User: A phenylalanine sits on a strand of my target, a Streptomyces protein of the 4'-phosphopantetheinyl transferase family. How does an 87-residue minibinder fit around it?

Target: MSISHSEGRLACAFAAGRAIGVDVQRPADSLGAGLAHRLLRSHAPAVLVLPPAEAAETVAWVWTAQEACVKAAGSGLAGRPWAIDVAPGASRGRWGPYRWISLREYSHTPLSCAFEACREE

Starting binder: MTEIEMVIKIAKGIRKIMKKKGYDLPIPTPEMLEKYQQIVYDVMDARLIFLKDRGNLVGVLFIFYDKEIAKDLEKLKKKVELERALN

Advisor: Every structure and outcome here is predicted, and none comes from a binding measurement. Binder strand 3 pairs with the target backbone at L10, C12, F14 and A16, while helices 1 and 3 cover that phenylalanine, F14. Binder strand 2 reaches target Y106 and R99. Each trial makes swaps in the parent, meaning the best binder so far.

User: Does I14Y+L73E impair binding to the target?

Advisor: Yes, predicted binding is severely impaired. Binder I14 only grazes target F14, whereas L73 rests against target C12 and F14. The variant cannot be placed reliably. Burying a charge at 73 is a plausible cause, though the bulkier tyrosine may contribute.

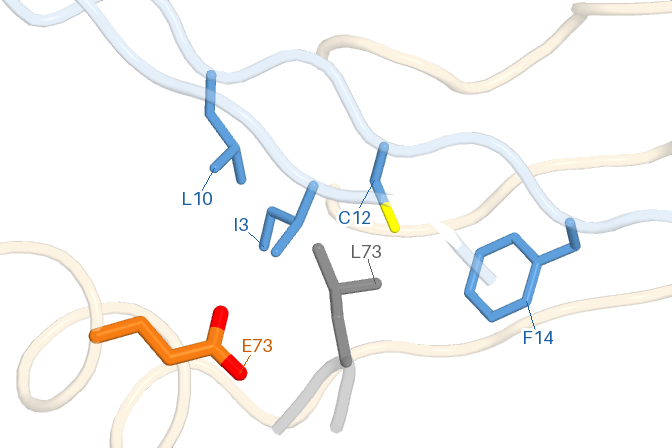
L73E overlaid on the parent's pose, with the old side chain gray, the new one orange and target I3, L10, C12 and F14 blue. Only one of the repeated predictions is pictured each time, with dashes for its possible hydrogen bonds; the text follows the consensus of the predictions, so the two can differ.

User: Does I49M+I63M confer improved recognition of the target?

Advisor: No; predicted recognition is essentially unaffected. Binder M49 keeps target Y106, adding a hydrogen bond to it and contact with L103, which binder L61 loses. M63 trades target R9 for A11 and keeps L111. These exchanges seem to balance, and the parent stays.

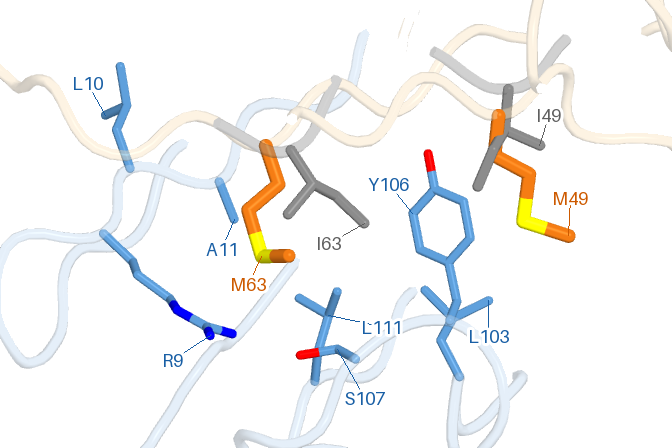
I49M+I63M near target R9, A11, L103, Y106 and L111.

User: Is K67E predicted to strengthen or weaken binding?

Advisor: Neither; predicted binding stays about the same. Both side chains lie against target H5. The glutamate adds a hydrogen bond to the target G8 backbone, while binder L73 loses target F14. The swap is not kept.

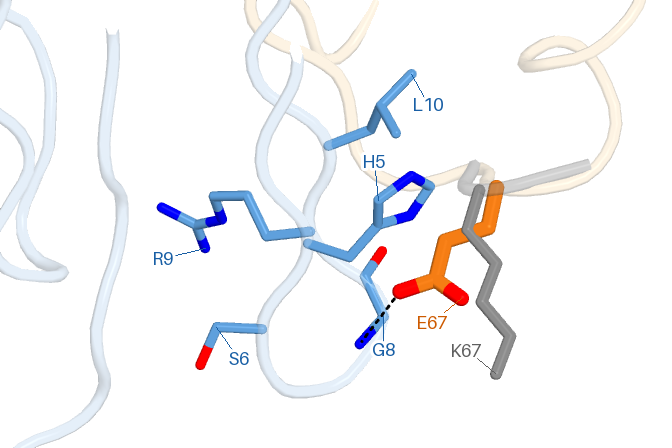
K67E beside target H5 and G8.

User: Does M6Q+R84E impair binding?

Advisor: No, it improves predicted binding, and this becomes the parent. In helix 1, Q6 touches target A16 as methionine does; in helix 3, position 84 gives up target G17. Binder Q38 and V40 gain target Y106, while D53 loses target C118. The benefit may be indirect, and neither swap can be credited alone.

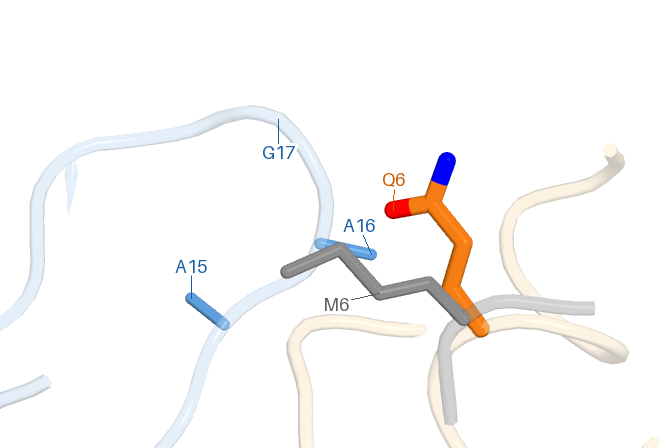
M6Q beside target A15, A16 and G17.

User: Does F62V confer improved recognition?

Advisor: Yes, predicted recognition improves, and V62 is carried forward. This strand 3 position keeps its backbone hydrogen bond to target C12. Nearby, binder L61, F64 and Y65 gain contact with target A13, L10 and G8, respectively. Valine favors strands, so it may help this one settle.

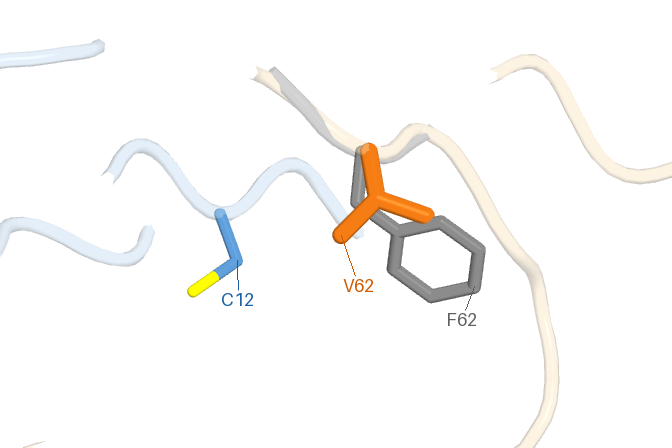
F62V opposite target C12.

User: Is A70E predicted to strengthen or weaken binding?

Advisor: It is predicted to weaken it, so alanine stays. Binder A70, in helix 3, only brushes target I3 and L10, whereas glutamate presses against that leucine. Putting a carboxylate on a nonpolar surface probably costs more than the contact repays.

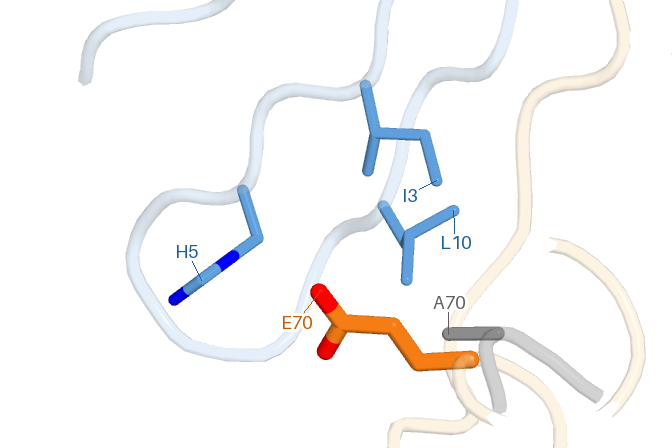
A70E near target I3, H5 and L10.

User: Does I10L impair binding?

Advisor: Yes, predicted binding is impaired, and the swap is dropped. Binder I10 touches target F14 from helix 1; leucine keeps that and also reaches target A15 and A16. The contacts do not explain the loss.

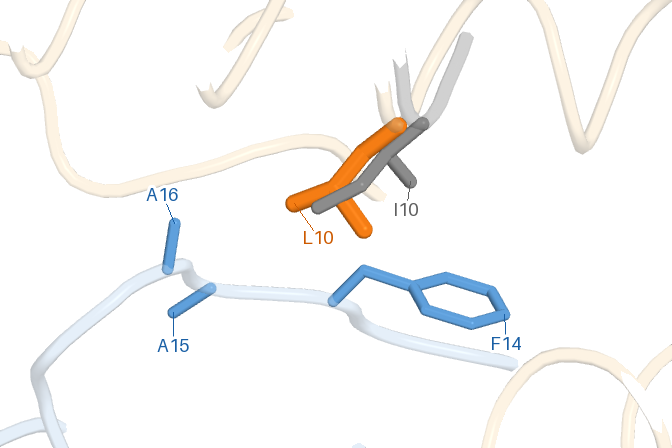
I10L beside target F14, A15 and A16.

User: Does R54E+F64K confer improved recognition?

Advisor: Yes, predicted recognition improves greatly, giving a new parent. Binder loop residue R54 holds a positive charge close to target R99, whereas E54 forms salt bridges with target R94 and R99. K64 surrenders the phenylalanine's packing and backbone bond with target L10.

The pose shifts too. Strand pairing slips by one residue, so binder G59, L61 and I63 now bond to target F14, C12 and L10. Binder V7 and A11 gain target F14, and binder I10 gains target M1. Both relief of repulsion and the new fit may help, but the swaps are not tested separately.

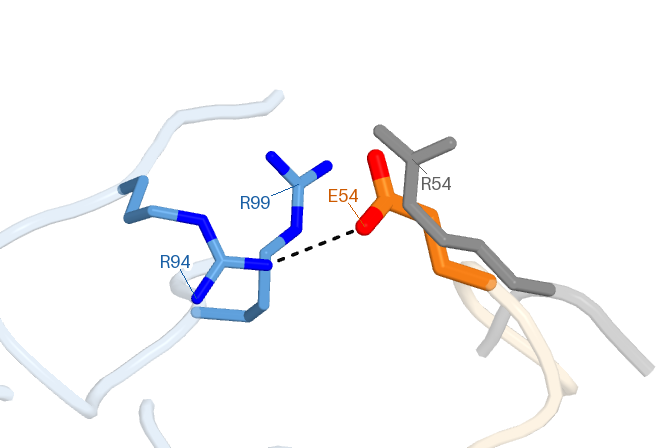
R54E with target R94 and R99.

User: Is V40F+V62L predicted to strengthen or weaken binding?

Advisor: It is predicted to weaken it sharply, so the parent stands. In strand 1, F40 loses the valine's contact with target Y106. Position 62, hardly engaged in the parent, regains its backbone bond to target C12. The pose moves back toward the earlier pairing, and helix 1 loses its new contacts, which may explain the drop.

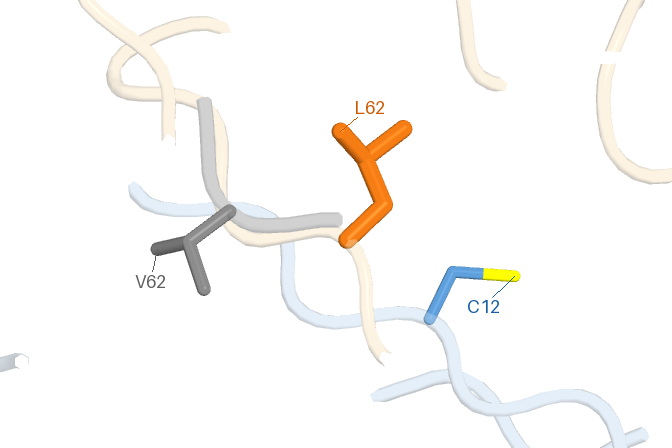
V62L near target C12, with the parent overlaid on the new pose.

User: Does E54Q+V58T impair binding?

Advisor: No; predicted binding is left intact, and the parent stays. Q54 still touches target R99 but forms no salt bridges, and T58 loosens the valine's packing against target I20 and F115. This suggests that removing arginine at 54 may matter more than supplying a negative charge.

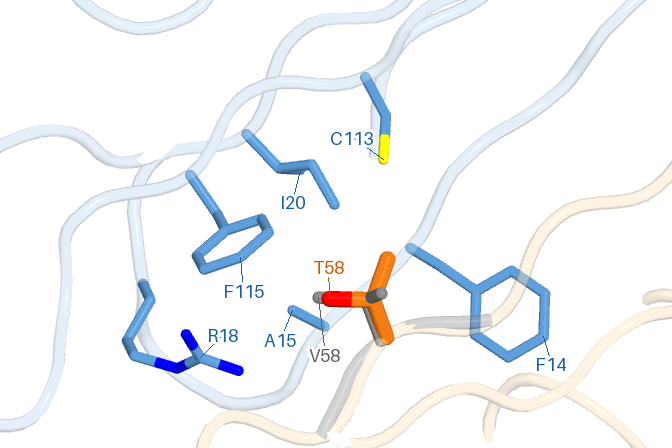
V58T near target R18, I20 and F115.

User: Does D53W+G59Y confer improved recognition?

Advisor: No; predicted recognition is about the same, and neither is kept. Binder W53 exchanges salt bridges to target R92 and R99 for broader packing around target I101 and F115, perhaps an even trade. Y59 preserves the backbone bond to target F14.

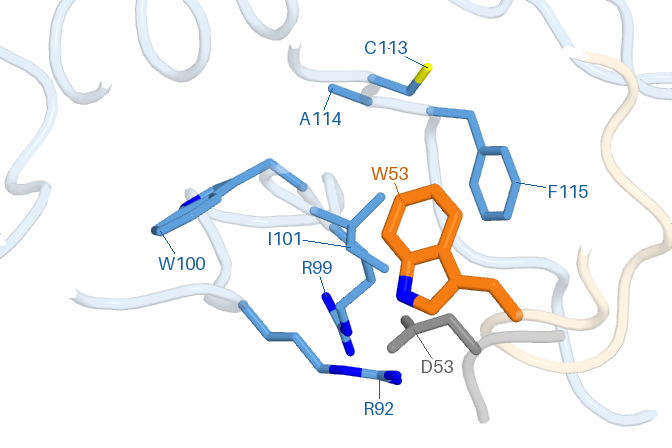
D53W among target R92, R99, W100, I101 and F115.

User: Is E54N+L73M predicted to strengthen or weaken binding?

Advisor: It is predicted to weaken it greatly, and the pair is discarded. In the parent, E54 pairs with target R94 and R99, and L73 sits against target I3 and C12. The variant has no trustworthy pose. Since glutamine is tolerated at 54, suspicion leans toward M73, though the shorter asparagine could also be responsible.

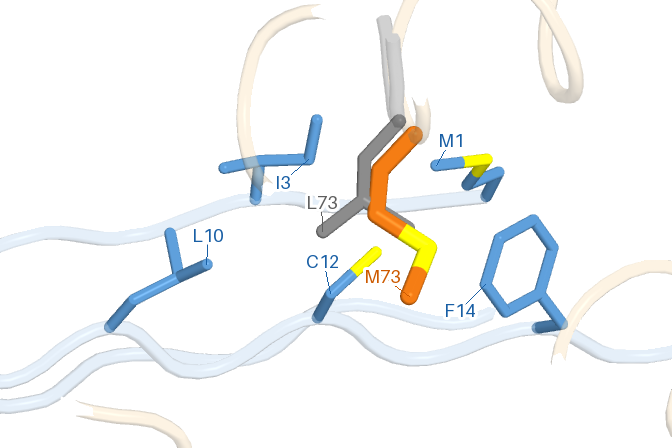
L73M near target I3, L10, C12 and F14.

User: Does L48Y+G59A impair binding?

Advisor: No; predicted binding holds, with no change of parent. Binder Y48 meets target F14 as leucine does, and A59 adds packing there while keeping its backbone bond. Binder V7 and F50 lose that ring, so contact seems merely redistributed.

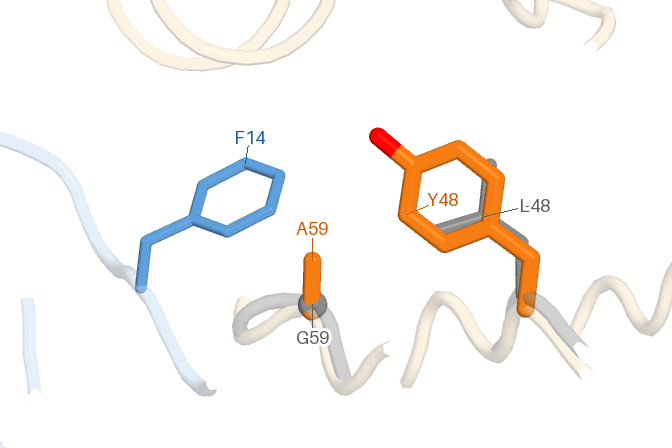
L48Y+G59A around target F14.

User: Does F50L+N56F confer improved recognition?

Advisor: No; predicted recognition hardly changes, so the parent remains. Binder L50 still reaches target F14. F56 loses the asparagine's hydrogen bonds to target R18 and C118 but keeps its packing and adds target R119, which may compensate.

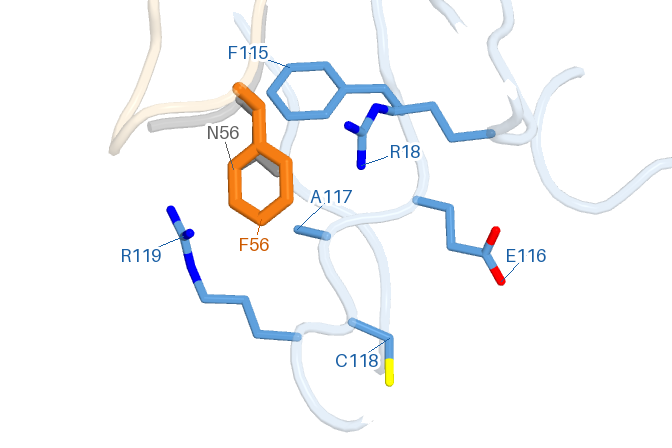
N56F near target R18, F115, A117, C118 and R119.

User: Is F50Y+K64F predicted to strengthen or weaken binding?

Advisor: It is predicted to weaken it markedly, and both are dropped. Binder positions 50 and 11 lose target F14. F64, unlike the loosely placed lysine, bonds to the target L10 backbone and lies against L10 and C12. The tyrosine hydroxyl may suit its nonpolar surroundings poorly, but undoing F64K could also hurt despite the added contacts.

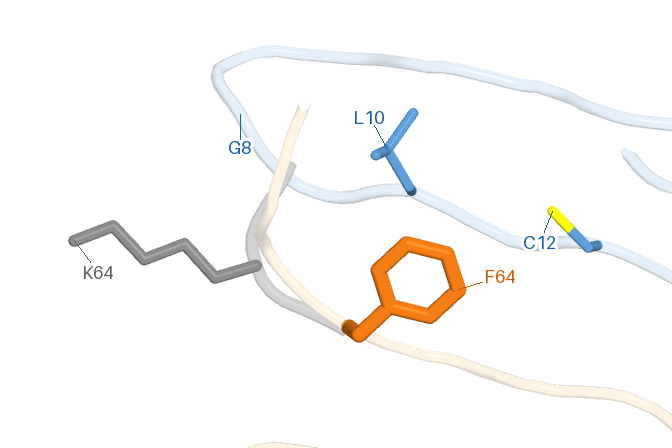
K64F beside target G8, L10 and C12.

User: Does I63V+E74F impair binding?

Advisor: Yes, predicted binding is heavily impaired, so the parent stays. Binder V63 loses the isoleucine's backbone bond and packing with target L10, touching target L111 instead. F74 keeps target I3 and adds M1, while helix 1 loses contacts with target M1 and F14. Disturbed strand pairing is a possible cause, though either swap could trigger it.

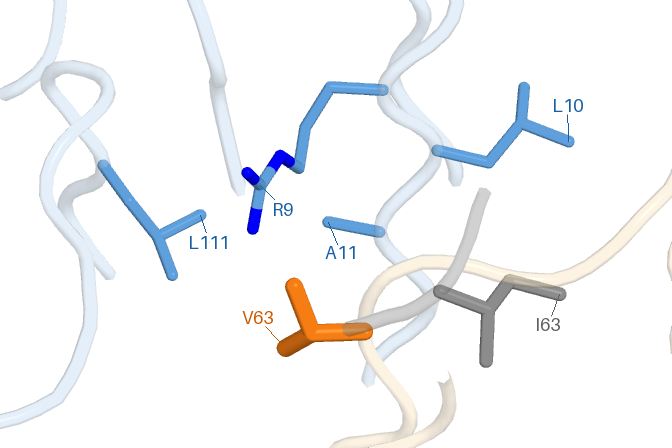
I63V near target R9, L10, A11 and L111.

User: Does D66V confer improved recognition?

Advisor: No; predicted recognition is unaffected, and D66 stays. Either side chain at this binder loop position only skims target L10, so its chemistry probably matters little to the interface.

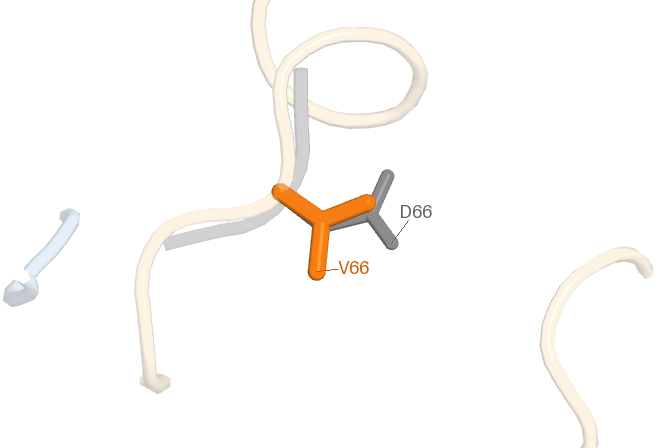
D66V, with no target residue close enough to draw.

User: Is D53L+Y65M predicted to strengthen or weaken binding?

Advisor: Neither; predicted binding is similar, and the parent is retained. L53 loses the salt bridges but still rests on target I101 and F115. M65 preserves the tyrosine's contacts with target H5, G8 and L10, including the backbone bond, and adds target R9. Neither the charge nor the ring appears essential.

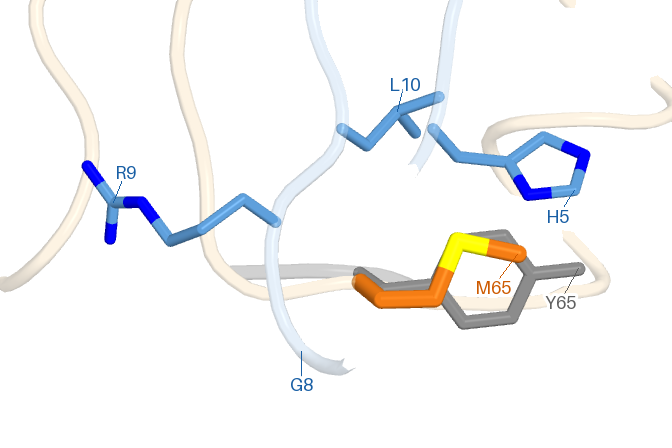
Y65M beside target H5, G8, R9 and L10.

User: Does I69T+K77R impair binding?

Advisor: Yes, predicted binding falls steeply, and neither is kept. In helix 3, T69 loses the isoleucine's hold on target L10, and R77 keeps target M1 but loses I3. The pose shifts, and helix 1 gives up contacts with target F14 and M1. A smaller, more polar residue at 69 may remove an anchor, though its effect is not isolated.

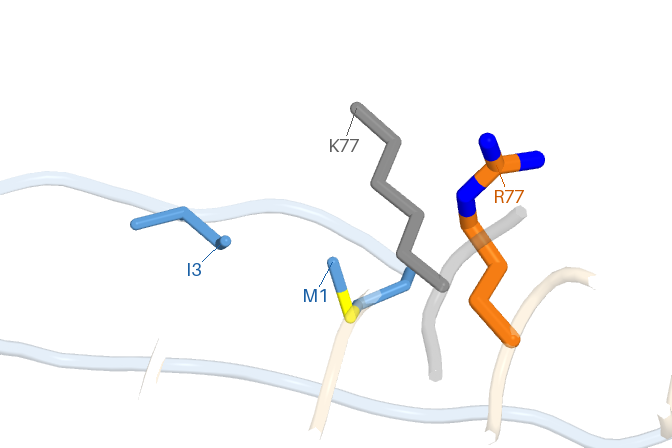
K77R beside target M1 and I3.

User: Which design comes out best overall?

Advisor: The one carrying M6Q+R54E+F62V+F64K+R84E. It is predicted to bind far better than the start, with a confidently modelled interface.

Its sequence: MTEIEQVIKIAKGIRKIMKKKGYDLPIPTPEMLEKYQQIVYDVMDARLIFLKDEGNLVGVLVIKYDKEIAKDLEKLKKKVELEEALN

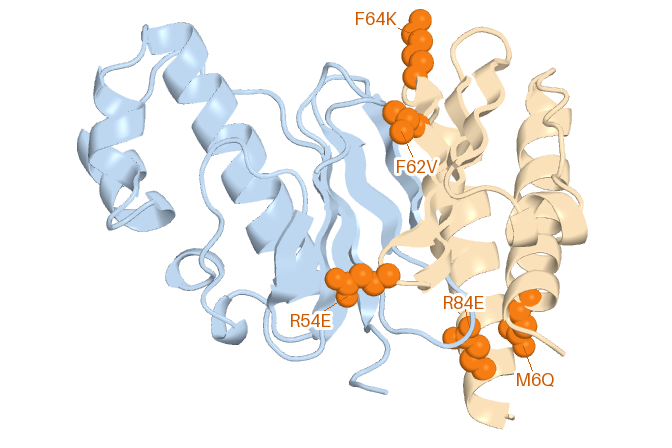
The final complex, with the target pale blue, the binder pale orange and side chains that differ from the start as orange spheres.

User: What does this target want from a binder?

Advisor: The predictions favor a paired strand with nonpolar cover. Binder G59, L61, I63 and Y65 bond through their backbones to target F14, C12, L10 and G8. Within that strand, valine is preferred to phenylalanine at 62, and the best design has lysine at 64. Hydrophobic binder residues at 7, 10, 11, 14, 48 and 50 surround target F14, with isoleucine preferred to leucine at 10. Binder I69 and L73 cover target L10, I3 and C12, while binder Q38, V40 and strand 2 meet target Y106.

Near target R94 and R99, the predictions favor glutamate or glutamine at binder 54 over arginine, although that evidence comes from paired swaps. Binder positions 53, 56, 59, 65 and 66 accept quite different side chains.

They argue against glutamate at 70 and, less certainly, against polar replacements for binder I69 and L73 or a hydroxyl on F50. Combinations that pull binder V7, I10 and A11 together from their newly gained partners also fare badly. Extra contacts alone do not ensure better predicted binding; preserving the strand pairing and the packing around it appears to matter more.